Tuning a helical minibinder against an archaeal peptidylprolyl isomerase

The target was an archaeal peptidylprolyl isomerase, or possibly one domain of it: MNKLISAEASHILVASKGEAVTIRNHIINAKKPLKEFEKRARKHSTCPSARRGGDLGKFGKGQMAAGFEIAVKKMEVGTVSEPVKTRYGHHLIWLHSRID

The starting design was an 86-residue minibinder: SKLEELKAQIAIHKAELPIKMKEINILKKIHGKLKKKYGGDPKHPATKLIKALEDIIIYLEERAMFIKIRIYELAEELRKEIEAQQ

The site centred on a largely nonpolar patch formed by target L13, C47, L56, M64, F68 and Y88, with H11 and H91 alongside and R51 and R52 at one end. The binder laid its second helix across it, with E54 and D55 beside the arginines, I58, E62, M65, F66 and I69 along the middle, and Y72 and E73 at the far end.

All structures and outcomes here were computed, and nothing was measured in a lab. Each mutant was made from the running best, and its mutations were carried forward only if it did better.

The first mutant combined H13Y and I67T. Binder H13, on helix 1, grazed target G62, while I67 had no consistent partner on the target. Compared with the starting design, the pair was predicted to enhance affinity, and it became the running best. Y13 hydrogen-bonded to the backbone of target G62, and T67 stayed out of the interface. Tyrosine's longer reach was a plausible cause, although the mutations were not separated.

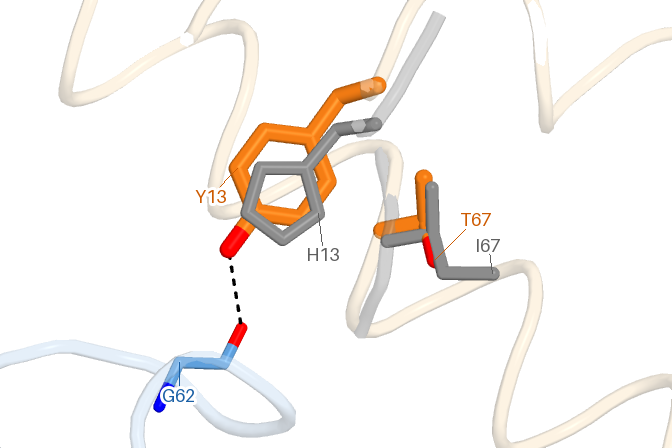
H13Y and I67T with target G62, showing old side chains in gray, new ones in orange and the target in blue. Here and below, any dashes link polar atoms that lie close in one sampled model; the text goes by what most predictions agree on, which may be fewer bonds.

Y13K and F66P replaced that tyrosine and a phenylalanine nestled among target H11, L56, M64, F68 and H91. The modelled interaction suffered badly. No reliable binding pose emerged. Proline would be expected both to strip away the aromatic packing and to disturb helix 2, though losing the tyrosine may have contributed.

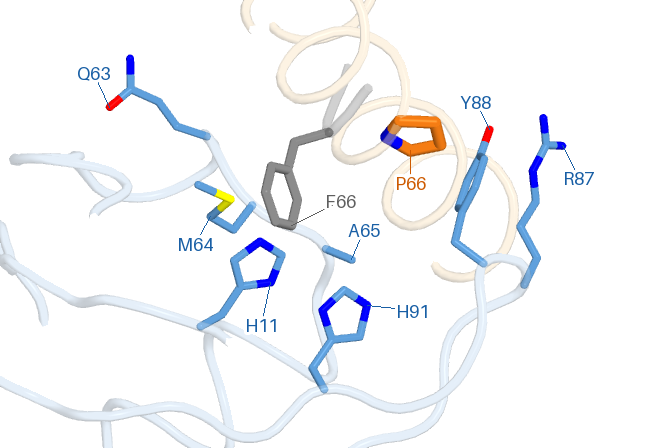
F66P among target residues including H11, M64 and H91.

M65F and K68M changed a methionine lying against target C47 and Y88 and a lysine that skimmed Y88. The computed verdict on binding was strongly unfavorable. F65 kept those partners and added target L13, while M68 remained marginal, so the contacts did not explain the drop. Perhaps a rigid ring fitted less comfortably than flexible methionine.

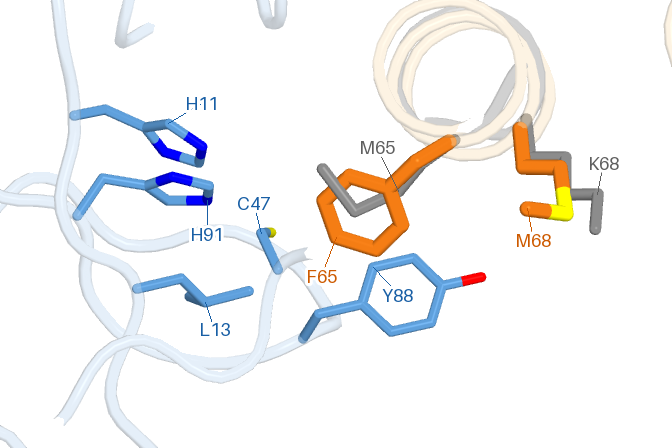
M65F and K68M near target L13, C47 and Y88.

E62T came with K68R, at the position skimming target Y88. Binder E62 had hydrogen-bonded to target H11 and S49 and leaned on C47, S49 and L56. Against the running best, this mutant was predicted to raise affinity greatly, and both mutations were kept. T62 retained C47 and the bond to the S49 backbone, while R68 still only brushed Y88. Elsewhere, binder E61 reached target P48 and binder M65 reached target L13, although binder R63 lost a bond to the backbone of target L56. A smaller, uncharged residue at 62 may have let the helix settle closer, but its share of the gain was not isolated.

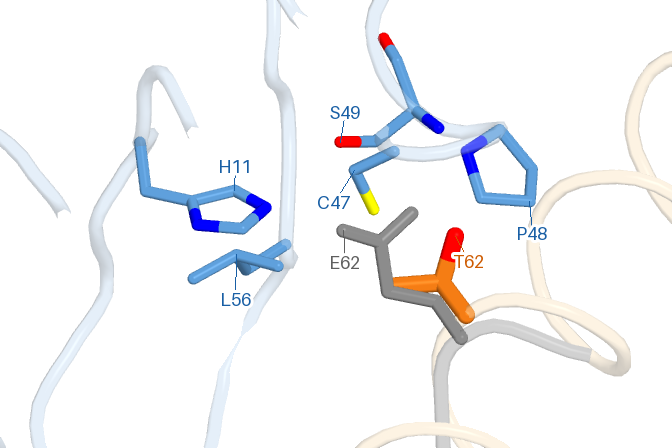
E62T with target H11, C47, P48, S49 and L56.

Y13T and I69K altered the tyrosine bonded to target G62 and an isoleucine resting on target A65, T86 and Y88. The predicted interaction deteriorated sharply, and the binder could not be placed with confidence. A charge on that mostly nonpolar surface would probably be costly, and threonine may have been too short to reach G62.

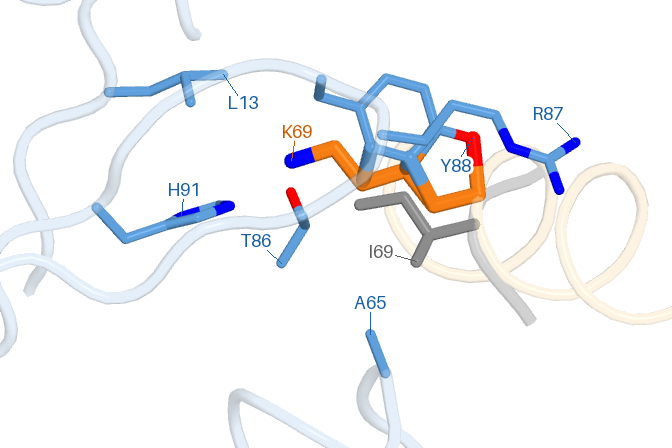
I69K beside target A65, T86 and Y88.

In R68Q with E73Q, the arginine had lightly touched target Y88, and the glutamate had contacted target A65 and bonded to the A66 backbone. The binding prediction was decidedly unfavorable. Yet Q68 gained a hydrogen bond to Y88 and Q73 kept the backbone bond, while binder D55 stopped packing against target R52. These shifts hardly accounted for so large a loss, though a charged glutamate may be the better partner for a backbone amide.

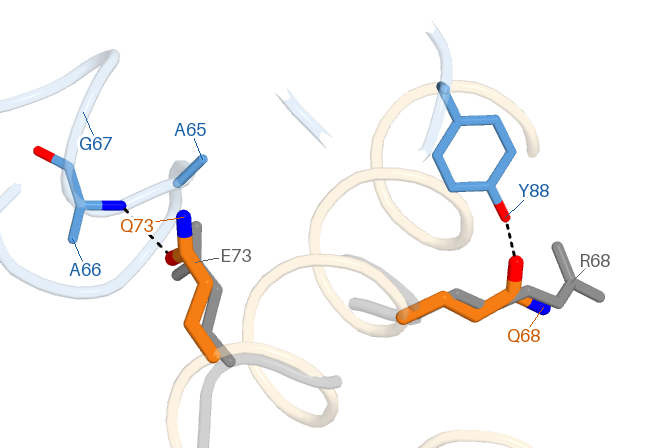
E73Q and R68Q with target A65, A66 and Y88.

Y13T was then paired with E73Y, changing the side chains bonded to the target backbone at G62 and A66. Relative to the running best, affinity was predicted to fall steeply. There was no trustworthy pose to inspect. Both bonds may have gone, and a bulky ring seemed a poor substitute for a carboxylate.

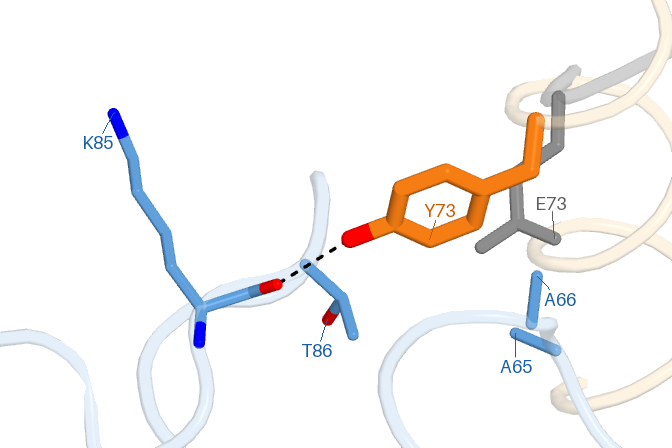
E73Y near target A65, A66, K85 and T86.

E54Y and E61P replaced one glutamate salt-bridged to target R51 and another lying against target P48. The computed interaction suffered heavily. Y54 lay against target R52 without the bridge, and P61 still met P48. Binder Y59 picked up target D55 and Y13 packed against target G62, but binder D55 and R63 lost their packing on target R52 and M64. Lost charge pairing and a proline within the helix were both likely liabilities.

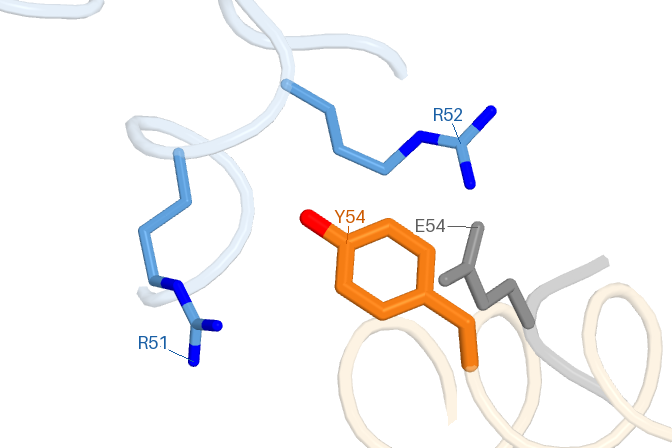
E54Y with target R51 and R52, the old binder superimposed on the new pose.

F66L and R68K shrank the ring in the central patch and restored lysine beside target Y88. Here the predicted verdict was very unfavorable, with no dependable pose. Since earlier designs had docked with K68, suspicion fell mainly on leucine being unable to fill the phenylalanine's space.

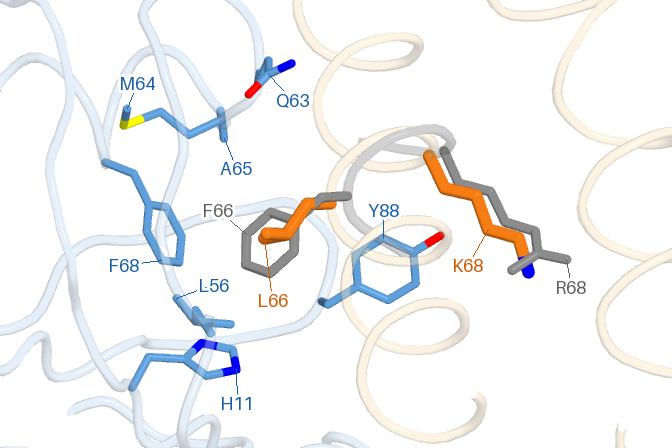
F66L and R68K with target L56, M64, F68 and Y88.

I58Q and R70I changed an isoleucine set against target P48, R51 and R52 and an arginine lying on target M64. Together they were predicted to reduce affinity far below that of the running best. Q58 kept the same neighbours, I70 touched target Q63 and M64, and binder D55 gained a bridge to R51. However, binder R63 slipped off M64 and binder E73 off target A65. Polar glutamine may have suited the proline ring and arginine stems less well.

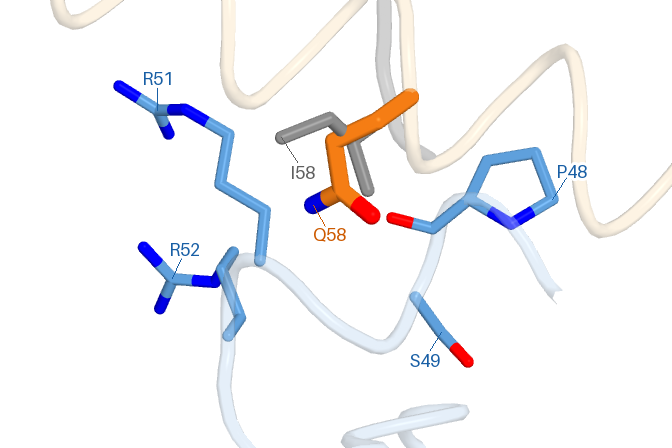
I58Q with target P48, S49, R51 and R52.

P18A and E23Q both lay in helix 1, where neither original residue made lasting contact with the target. The modelled interaction benefited, and this mutant became the running best. Neither new residue engaged the target, so contacts offered no explanation. Replacing proline with alanine may have steadied the helix, although E23Q could also have mattered.

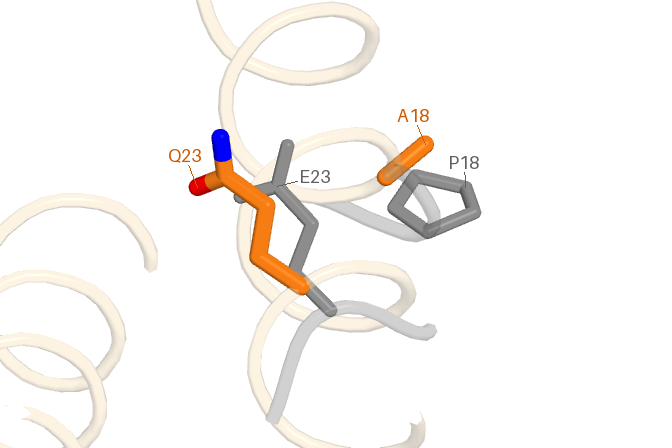
P18A and E23Q, with no target residue near enough to draw.

R63Y and F66V replaced the central phenylalanine and an arginine that now hydrogen-bonded to target Q63 and rested on M64. The computed verdict went heavily against binding, and no convincing pose was found. Valine is small and a poor helix former, so it probably left the patch underfilled, while tyrosine may have sacrificed the arginine's bond.

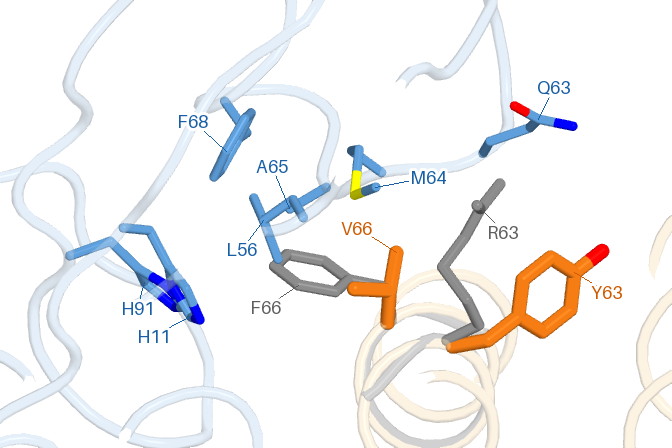
F66V and R63Y overlaid on the earlier design's pose, with target L56, Q63, M64 and F68.

D55E and I58Y enlarged an aspartate bridged to target R52 and the isoleucine against target P48, R51 and R52. Affinity was predicted to be much lower than for the running best. E55 kept the bridge and added packing, but Y58 lost R52. Binder T62 no longer packed against target S49, while binder R70 reached target G62, suggesting that the extra bulk had nudged the helix.

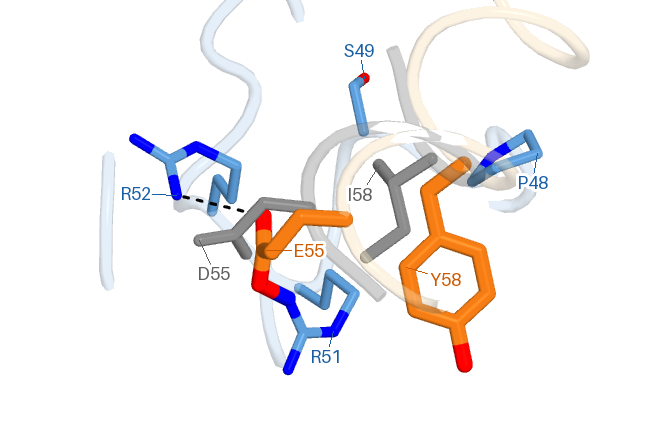
I58Y and D55E beside target P48, S49, R51 and R52.

E61K and F66L reversed a charge next to target P48 and again trimmed the ring in the central patch. The predicted interaction suffered severely. K61 still met P48, but L66 merely grazed target L56. Binder T62 gained L56, while binder R63 and R70 both left target M64. This fitted the idea that leucine was too small, although F66L was never tested alone.

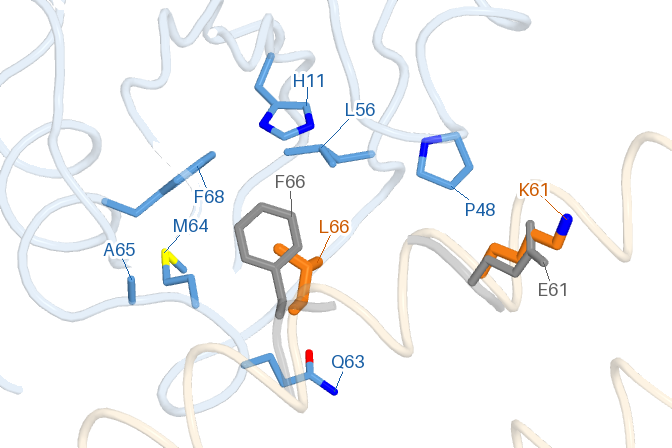
F66L and E61K with target P48, L56, M64 and F68.

I58G and E73W removed the side chain against target P48, R51 and R52 and replaced the glutamate at target A65 and A66. The outlook for binding was computed to be much poorer, and the pose was unresolved. Glycine would give up packing and loosen the helix, and tryptophan could not accept a hydrogen bond as glutamate can.

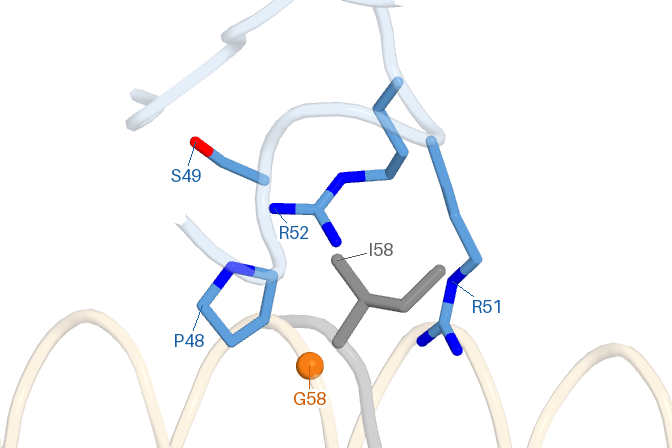
I58G with target P48, S49, R51 and R52.

E54R and R63H changed the glutamate paired with target R51 and the arginine on target Q63 and M64. Compared with the running best, they were predicted to reduce affinity. R54 scarcely reached R51, plausibly because like charges repel. H63 bonded instead to the backbone of target L56, and binder Y13 gained packing on target G62, apparently without making up the difference.

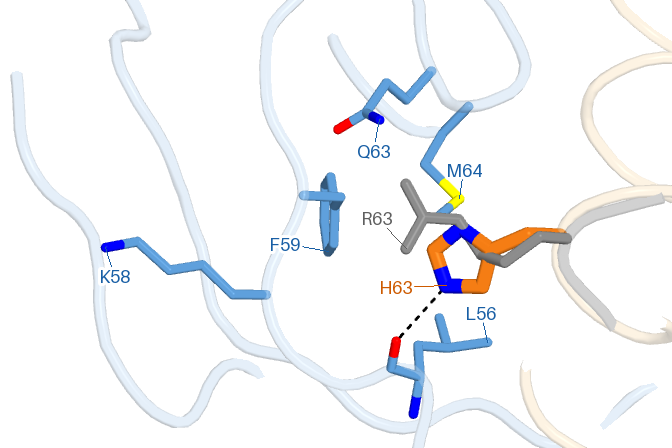
R63H near target L56, Q63 and M64.

The best design overall carried H13Y, P18A, E23Q, E62T, I67T and K68R, and its confidently modelled interface was far better than the starting one: SKLEELKAQIAIYKAELAIKMKQINILKKIHGKLKKKYGGDPKHPATKLIKALEDIIIYLETRAMFTRIRIYELAEELRKEIEAQQ

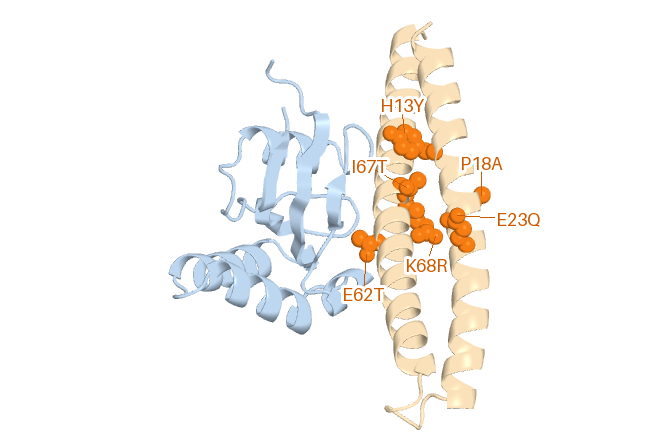
The final complex, with the target pale blue, the binder pale orange and side chains that differ from the start as orange spheres.

Taken together, the predictions favored a helix with a closely fitted nonpolar face: binder F66 filling the central patch, flanked by flexible M65 and aliphatic I58 and I69. They favored a small, neutral threonine at 62 bonding to the backbone of target S49, and acidic residues at 54 and 55 facing target R51 and R52. Around the rim, binder Y13 and E73 bonded to the target backbone, R63 and R70 lay on target M64, and Y72 lay on target R87.

Because the mutations came in pairs, these individual preferences remained inferences. The predictions argued against prolines or glycine in the binding helix, a smaller residue at 66, aromatic bulk at 58, 65 or 73, and positive charge at 54 or 69. They rewarded keeping that nonpolar face seated, and an added contact or hydrogen bond was often not enough to improve a design.